Designing a nanobody against a HicB-like antitoxin domain protein

A lone tryptophan sits on a helix of our target, a HicB-like antitoxin domain-containing protein. Acidic and small nonpolar residues surround it, and a strand runs nearby.

The target sequence is: MLQNYPVNIIPDENSTVIACFPDVPEAMTVGTDEANALEWAQDALVVALSSYMDDRRDIPEPSFPEPGQKTVPLPSSFAVKLKIYQTKHHQIIKEAA

The starting nanobody is: QVQLQESGGGLVQAGDSLRLSCAASGRTSSIFAMGWFRQAPGKEREFVAGIGWITGLTHYADFVKGRFTISRDNVKNTVYLQMNSLKPEDTAVYYCAAIRLSGYVGSAEWYDYWGQGTQVTVSS

In silico complex, binder last:
């Protein structure tokens, strides 16, 4: 189910924190600390996945979290929208095949 | 893909308020954040304020010190900068900008789309 994506939290040299998603390379952001970076990371994830839908692409599925990774949940209403999209998208591909 | 149009600039007196608007059009679903930058003559462009498109998270430059407030209207795809207690040193061309997909709201190199700018002049 497309709900929780693993995220890498990486300190940088400017006392800021980078958040990036191995499964969704378009989604990355910077925060002032880990908590701030995770808040912006949720926004980045939603926008990136919305772009996949706009481009009629398959949604990257979340990997199983590796040790040291945190996870970022999708907002509930967006997760529903994404599931509906993915169901219809897979059906269109099967019918065209 | 995204076009940005600023409005609301002008000439005001020190201590006055002014509200800038930036309307986004085109493929606005890809906007991660919008921000305001300014550039005074002979100076480098500097970050003023930014706002996240999904949850409305905000980030302000230190010099703002609560005088400016960024807000948005997602139905109109418009971002506002309310500027209060204006000082002559706030005189600059103000640029609206947008980040596509993801990035860092506080740094200009992450912004993919830029408006043409609106002049704000604050006289003594």
């Amino acid at each position: 189910m497309l709900q929780n994506y693993p995220v890498n939290i990486i300190p940088d040299e400017n006392s800021t924190v980078i958040a990036c998603f191995p499964d969704v390379p378009e989604a990355m952001t910077v925060g002032t600390d880990e908590a701030n970076a995770l808040e912006w990371a949720q926004d980045a994830l939603v926008v990136a996945l919305s772009s996949y839908m706009d481009d009629r692409r398959d949604i990257p599925e979340p990997s199983f979290p590796e040790p040291g990774q945190k996870t970022v949940p999708l907002p509930s209403s967006f997760a529903v929208k994404l599931k509906i999209y993915q169901t219809k998208h897979h059906q269109i591909i099967k019918e065209a095949a | 893909q995204v076009q940005l149009q600023e409005s609301g600039g002008g000439l005001v007196q020190a201590g006055d308020s002014l509200r800038l608007s930036c309307a986004a059009s085109g493929r606005t679903s890809s906007i991660f954040a919008m921000g305001w930058f300014r550039q005074a003559p002979g100076k480098e462009r500097e970050f003023v304020a930014g706002i996240g498109w999904i949850t409305g998270l905000t980030h302000y430059a230190d010099f703002v010190k609560g005088r400016f407030t960024i807000s948005r209207d997602n139905v109109k795809n418009t971002v506002y900068l309310q500027m209060n207690s204006l000082k002559p040193e706030d005189t600059a061309v103000y640029y609206c900008a947008a980040i596509r997909l993801s990035g860092y709201v506080g740094s200009a190199e992450w912004y993919d789309y830029w408006g043409q700018g609106t002049q704000v002049t604050v006289s003594s």

Every structure here, and every shift in binding, comes from computation and has not been checked by experiment. Numbering runs sequentially along each chain, with no antibody scheme.

At the outset, the binder's Phe32, Leu57 and Val105 gather around that tryptophan, the target's Trp40. Each design mutates the parent sequence, meaning the best so far, and its mutations carry forward only if predicted binding improves.

1. The binder's Ser30, in CDR1, grazes target Val47, while Ser102, in CDR3, hydrogen-bonds to the backbone of target Glu26 and Met28. Suppose we introduce Ser30Gly and Ser102Gly: what happens to binding? It is predicted to improve, and this becomes the parent sequence. Gly30 still grazes Val47, and Gly102 only brushes Glu26 and Met28. Lost hydrogen bonds do not explain a gain, though either glycine might let its loop settle more comfortably.

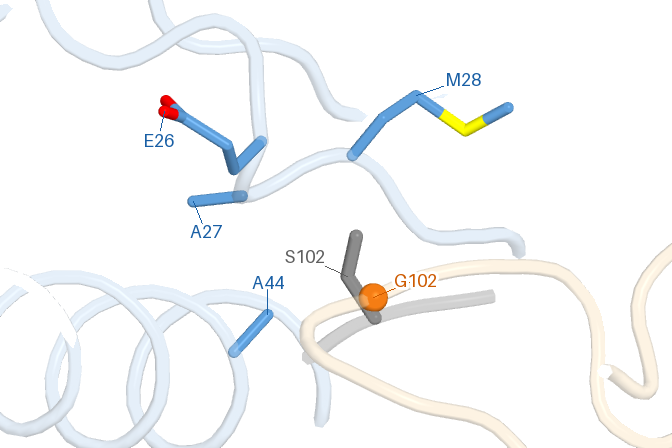
Ser102Gly beside target Glu26, Ala27 and Met28, with the old side chain gray, the new one orange and target residues blue. Here and below, any dashes link polar atoms that lie close in one sampled model; the text goes by what most predictions agree on, which may be fewer bonds.

2. The binder's Thr58 lightly touches target Trp40, and the backbone of Gly103 hydrogen-bonds to target Met28 and Thr29. Is binding preserved, improved or reduced following Thr58Ser and Gly103His? Greatly reduced, by prediction, and no reliable pose emerges. Gly103 lies backbone to backbone with the target, so a histidine ring probably lacks room, although Ser58 may contribute.

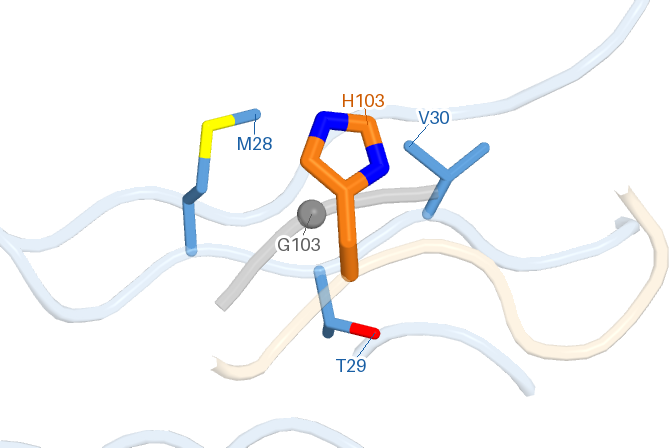
Gly103His with target Met28, Thr29 and Val30.

3. In CDR2, the binder's Ile54 rests against target Asp43 and Val47. Which way does affinity move with Ile54Arg, together with Gly103Thr at that backbone contact? Steeply downward in the prediction, with the binder's placement left uncertain. Arginine may suit the partly nonpolar patch poorly, or branched threonine may hold the backbones apart.

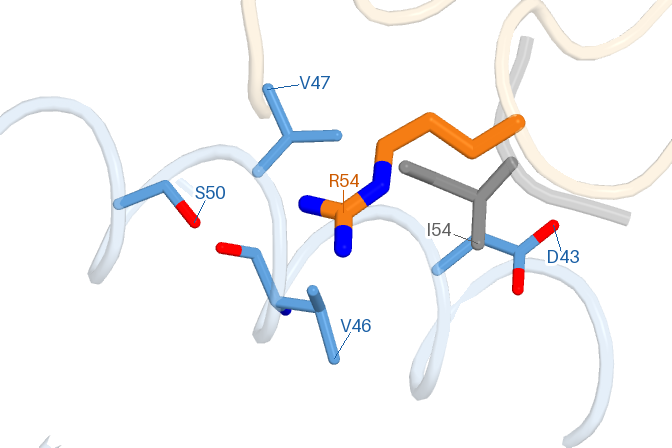
Ile54Arg, overlaid on the parent pose, with target Asp43, Val46, Val47 and Ser50.

4. The binder's Phe32 nestles against target Trp40, Asp43 and Ala44, whereas Arg100 just reaches target Ser51 and Asp55. In which direction do Phe32Lys and Arg100Leu push binding? Far downward, as computed. With no dependable complex to inspect, we can only infer a cause: a charged, flexible lysine seems a poor substitute for a ring tucked against the helix. The second mutation may also matter.

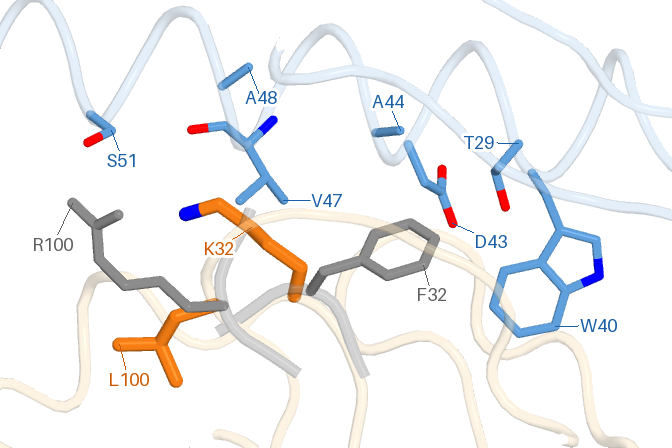
Phe32Lys and Arg100Leu, overlaid on the parent pose, with target Trp40, Asp43, Ala44 and Ser51.

5. The binder's Thr55 hydrogen-bonds to target Asp43 through both side chain and backbone, and Val105 leans on target Trp40. Would Thr55Ile with Val105Tyr make binding worse or better? Much worse, the prediction says, and the binder finds no settled position. Isoleucine lacks the hydroxyl that serves Asp43, and tyrosine may crowd Trp40; either could be responsible.

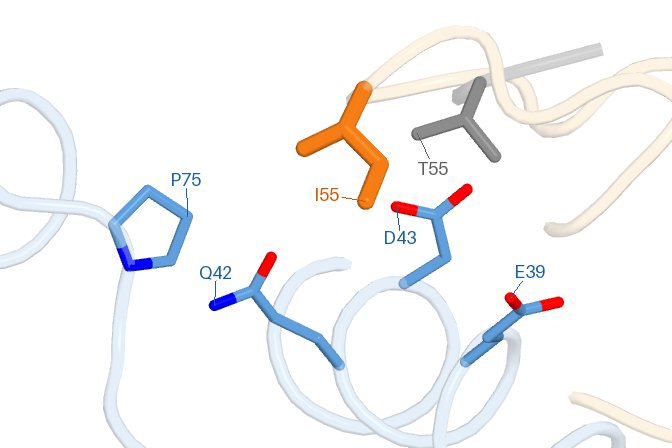
Thr55Ile with target Glu39, Gln42, Asp43 and Pro75.

6. Return to the binder's Phe32, beside target Trp40, and consider also Trp110, which lies against target Met28. Suppose we make Phe32Tyr and Trp110Phe: what becomes of binding? It is expected to weaken sharply. Tyr32 keeps the helix contacts, reaches target Val47 and hydrogen-bonds to Thr29, but Phe110 leaves Met28 and merely skims Val30. The new bond may not repay the cost of burying a hydroxyl or of uncovering the methionine.

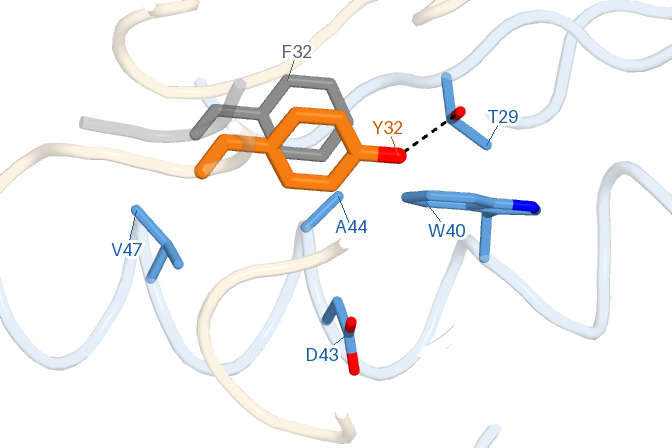
Phe32Tyr with target Thr29, Trp40, Asp43, Ala44 and Val47.

7. The binder's Thr55 bonds to target Asp43, and Gly102 brushes target Glu26 and Met28. Is binding preserved, improved or reduced after Thr55Arg and Gly102Ala? Roughly preserved, as modelled, so the parent sequence stands. Arg55 forms a salt bridge with Asp43 and hydrogen-bonds to target Gln42 and the Glu39 backbone. Ala102 settles against target Ala27 and Met28, while the binder's Leu101 loses contact with Glu26. Gains and losses may cancel.

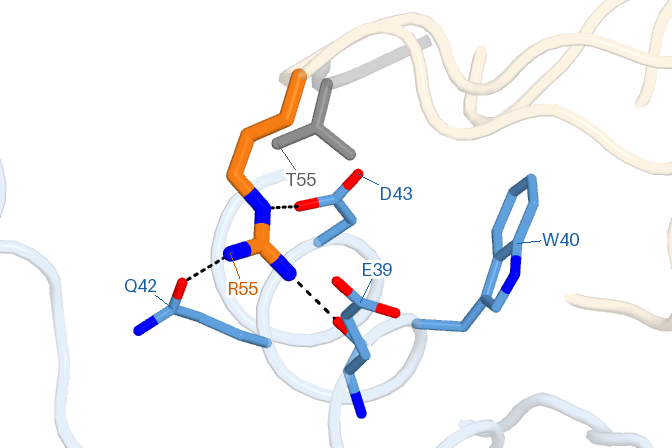
Thr55Arg with target Glu39, Trp40, Gln42 and Asp43.

8. The binder's Ile54 touches target Asp43 and Val47, while Ala108 has no lasting contact. Where does affinity move with Ile54Val and Ala108Glu? Predicted affinity stays about level, and neither mutation is kept. Val54 retains Asp43 but gives up Val47, and Glu108 finds no steady partner. Isoleucine's extra carbon appears dispensable.

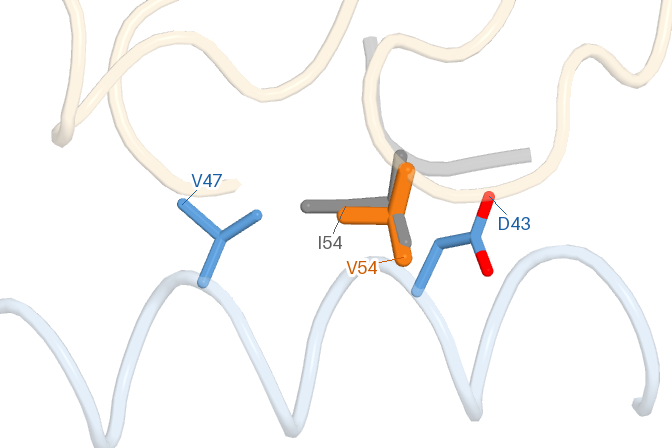
Ile54Val with target Asp43 and Val47.

9. Now pair Ile54Val, at that same helix contact, with Trp110Tyr, which replaces the binder's ring on target Met28. In which direction does this push binding? Upward, by prediction, giving a new parent sequence. Val54 again meets target Asp43, and Tyr110 stays on Met28. Because the previous design also carries valine and changes little, tyrosine is the likelier contributor. It holds a contact that Phe110 loses, though the contacts do not show why it should surpass tryptophan.

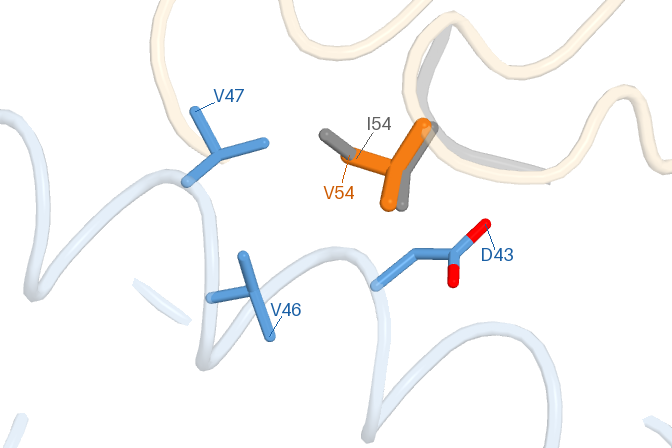
Ile54Val with target Asp43, Val46 and Val47.

10. The binder's Phe32 now touches target Trp40, Asp43, Ala44 and Val47, and Leu101 rests on target Glu26. Hypothetically, would Phe32Met and Leu101Lys make binding worse or better? Far worse, as computed, with no trustworthy pose. Methionine is nonpolar but may lack the flat shape this spot needs. Lysine might attract Glu26, yet any such attraction fails to rescue the pair.

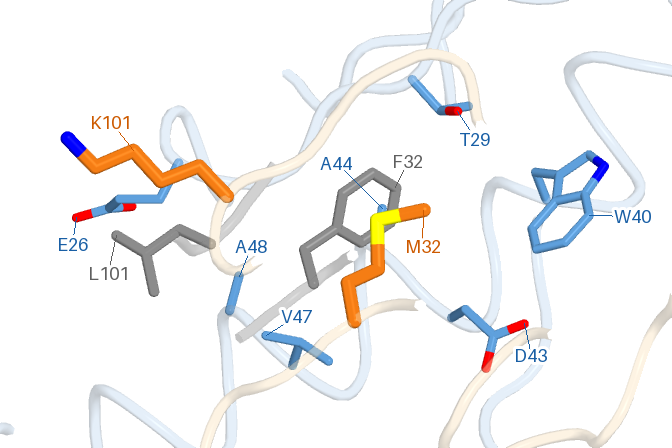
Phe32Met and Leu101Lys with target Glu26, Trp40, Asp43, Ala44 and Val47.

11. Suppose the binder receives Phe32Trp at that helix patch, and Tyr104Phe where it lies on target Val30. What happens to binding? It is predicted to fall a long way. Both new rings keep their partners, and the binder's Gly103 gains a backbone bond to Val30, but Tyr110 comes off target Met28. Perhaps the larger ring shifts the binder, or the missing hydroxyl at 104 matters in a way the contacts do not reveal.

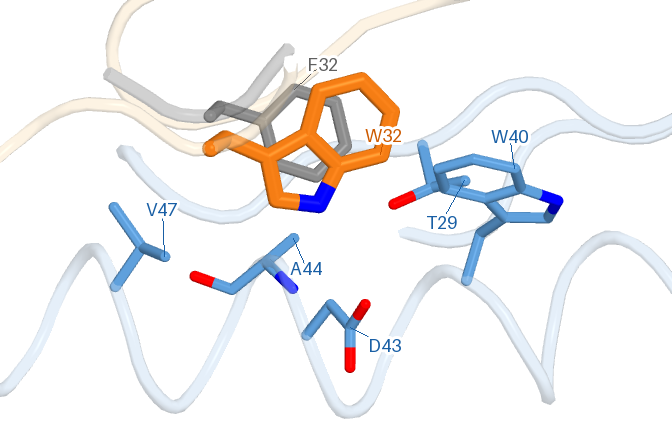
Phe32Trp with target Thr29, Trp40, Asp43, Ala44 and Val47.

12. The binder's Val54 contacts target Asp43, and Gly103 bonds through its backbone to target Met28 and Thr29. Is binding preserved, improved or reduced following Val54Ala and Gly103Trp? Heavily reduced in the prediction, and no convincing complex forms. Histidine, threonine and tryptophan at 103 all accompany this result. Each has a companion mutation, but together they suggest there is little room for a side chain.

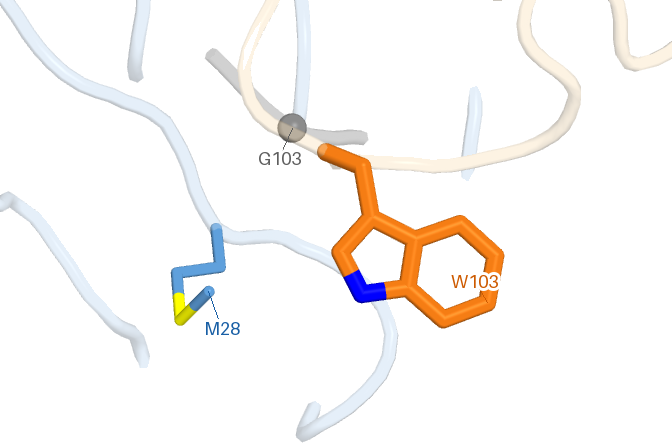
Gly103Trp with target Met28.

13. The binder's Trp53 makes no consistent target contact, while Thr55 still hydrogen-bonds to target Asp43. Which way does affinity move with Trp53Met and Thr55Arg? Upward, as modelled, and both join the parent sequence. Met53 has no steady partner either. Arg55 keeps the backbone bond to Asp43, adds a salt bridge to it, and bonds to target Gln42 and the Glu39 backbone. Target Thr29 now touches the binder's Phe32 and loses its bond to Gly103. Arginine plausibly suits this acidic helix, but its earlier pairing with Ala102 is neutral, so Met53 or the retained Gly102 may matter too.

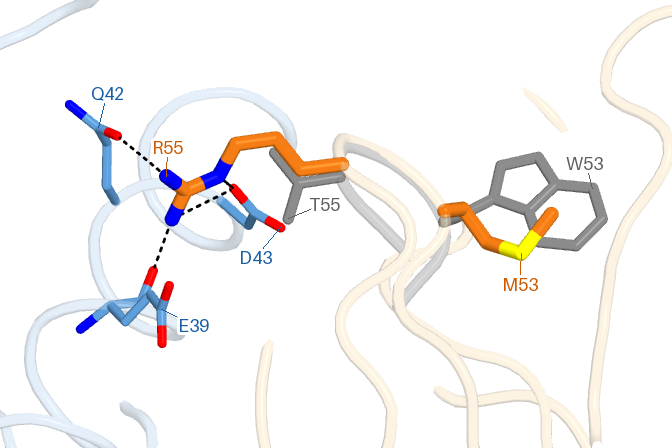
Thr55Arg and Trp53Met with target Glu39, Gln42 and Asp43.

14. Near the salt bridge from Arg55 to target Asp43, the binder's Leu57 lies across target Glu39 and Trp40. In which direction do Arg55Phe and Leu57Gln push binding? Strongly downward, by prediction. Phe55 touches target Gln42, Asp43, Val46 and Pro75, while Gln57 stays on Trp40 and hydrogen-bonds to Asp43 and the Glu39 backbone. Contacts remain plentiful, but they probably cannot make up for the lost charge pair, the lost nonpolar cover on Trp40, or both.

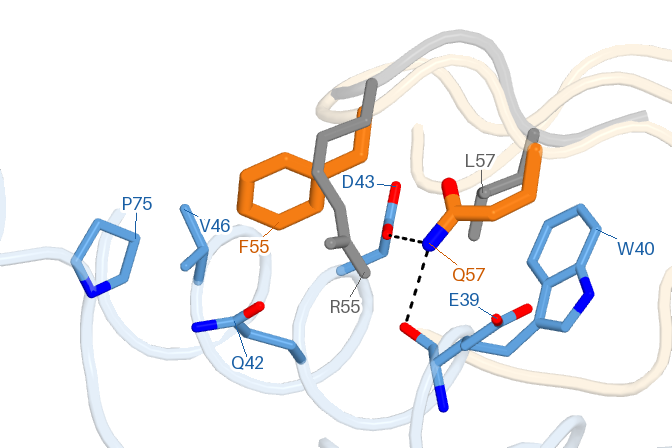
Arg55Phe and Leu57Gln with target Glu39, Trp40, Gln42, Asp43, Val46 and Pro75.

15. The binder's Val105 sits against target Trp40, and Tyr110 against target Met28. Would Val105Tyr and Tyr110Met make binding worse or better? Predicted binding is much worse, and the pose is unresolved. Both designs containing Tyr105 end this way, which suggests crowding beside Trp40, although removing the ring at 110 could add to the loss.

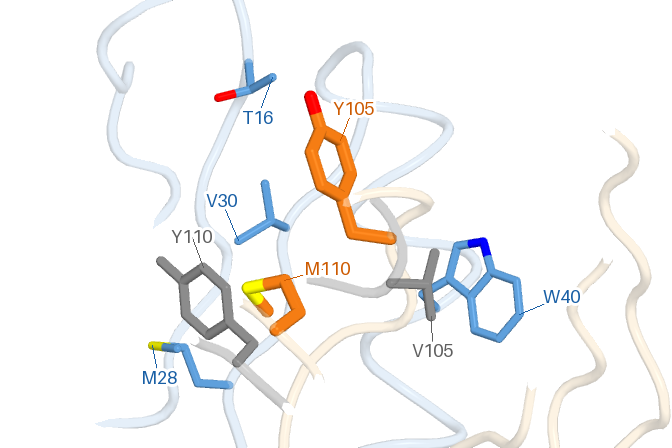
Val105Tyr and Tyr110Met with target Thr16, Met28, Val30 and Trp40.

16. The binder's Tyr104 and Tyr110 cover target Val30 and Met28, respectively. Suppose we introduce Tyr104Ser and Tyr110Arg: how does binding respond? It is expected to weaken. Ser104 still contacts Val30, but Arg110 scarcely reaches Met28. A small polar residue and a charged one probably shield these nonpolar side chains less well than rings do.

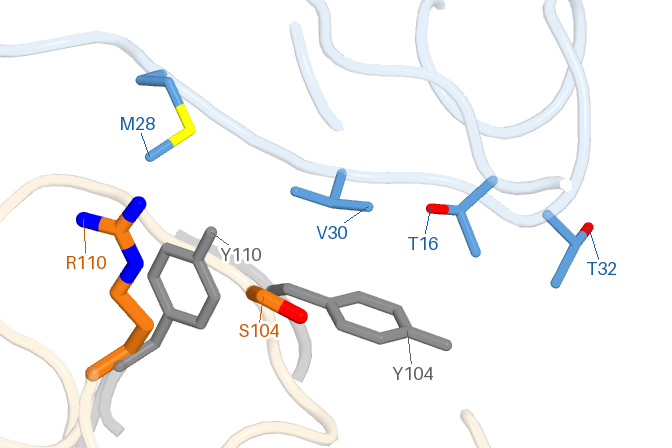
Tyr104Ser and Tyr110Arg with target Thr16, Met28, Val30 and Thr32.

17. The binder's Leu101 leans on target Glu26, and Tyr110 on target Met28. Is binding preserved, improved or reduced following Leu101Gly and Tyr110His? Reduced, as computed. His110 keeps the Met28 contact, while Gly101 only skims target Glu26, Ala44, Val47 and Ala48. Losing leucine's bulk is a plausible cause, though the smaller, more polar histidine may share the blame.

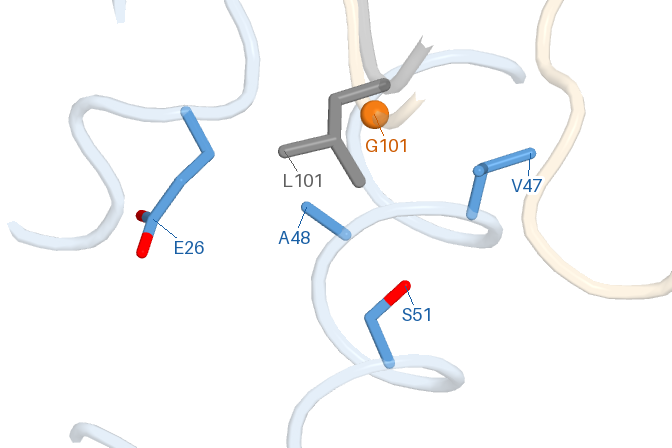
Leu101Gly with target Glu26, Val47, Ala48 and Ser51.

The best overall is design 13, which carries Ser30Gly, Trp53Met, Ile54Val, Thr55Arg, Ser102Gly and Trp110Tyr. It is predicted to bind far better than the starting nanobody, and its interface is modelled with confidence.

Its sequence is: QVQLQESGGGLVQAGDSLRLSCAASGRTSGIFAMGWFRQAPGKEREFVAGIGMVRGLTHYADFVKGRFTISRDNVKNTVYLQMNSLKPEDTAVYYCAAIRLGGYVGSAEYYDYWGQGTQVTVSS

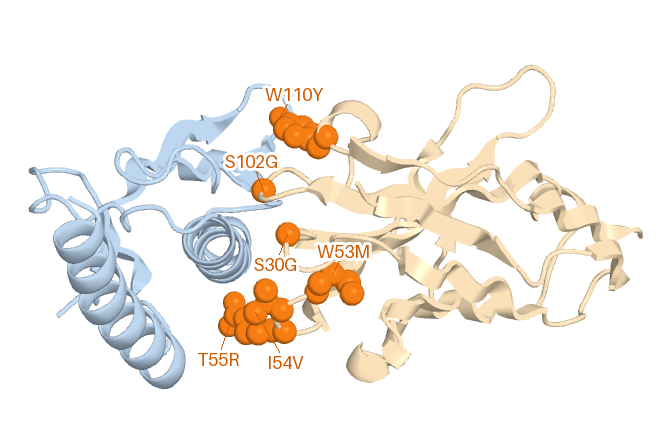
The final complex, with the target pale blue, the binder pale orange and side chains that differ from the start as orange spheres.

So what does this target want from a binder? Around its Trp40, the predictions favor nonpolar side chains of particular sizes: phenylalanine at binder position 32, leucine at 57 and valine at 105. At its Asp43, they favor a hydrogen-bond donor at 55, arginine in the best design, beside valine or isoleucine at 54. Along its Glu26 to Val30, they favor leucine at 101, a small residue at 102, glycine at 103 for backbone pairing with Met28 and Val30, and tyrosines at 104 and 110. The binder's Arg27 and Ser29 also engage target Asp55 and Asp54, though no design tests them.

Since the mutations come in pairs, the warnings are inferences. The predictions argue against replacing Phe32, even with another ring, adding bulk at 103 or 105, putting a nonpolar residue at 55, and removing the binder's cover over target Met28.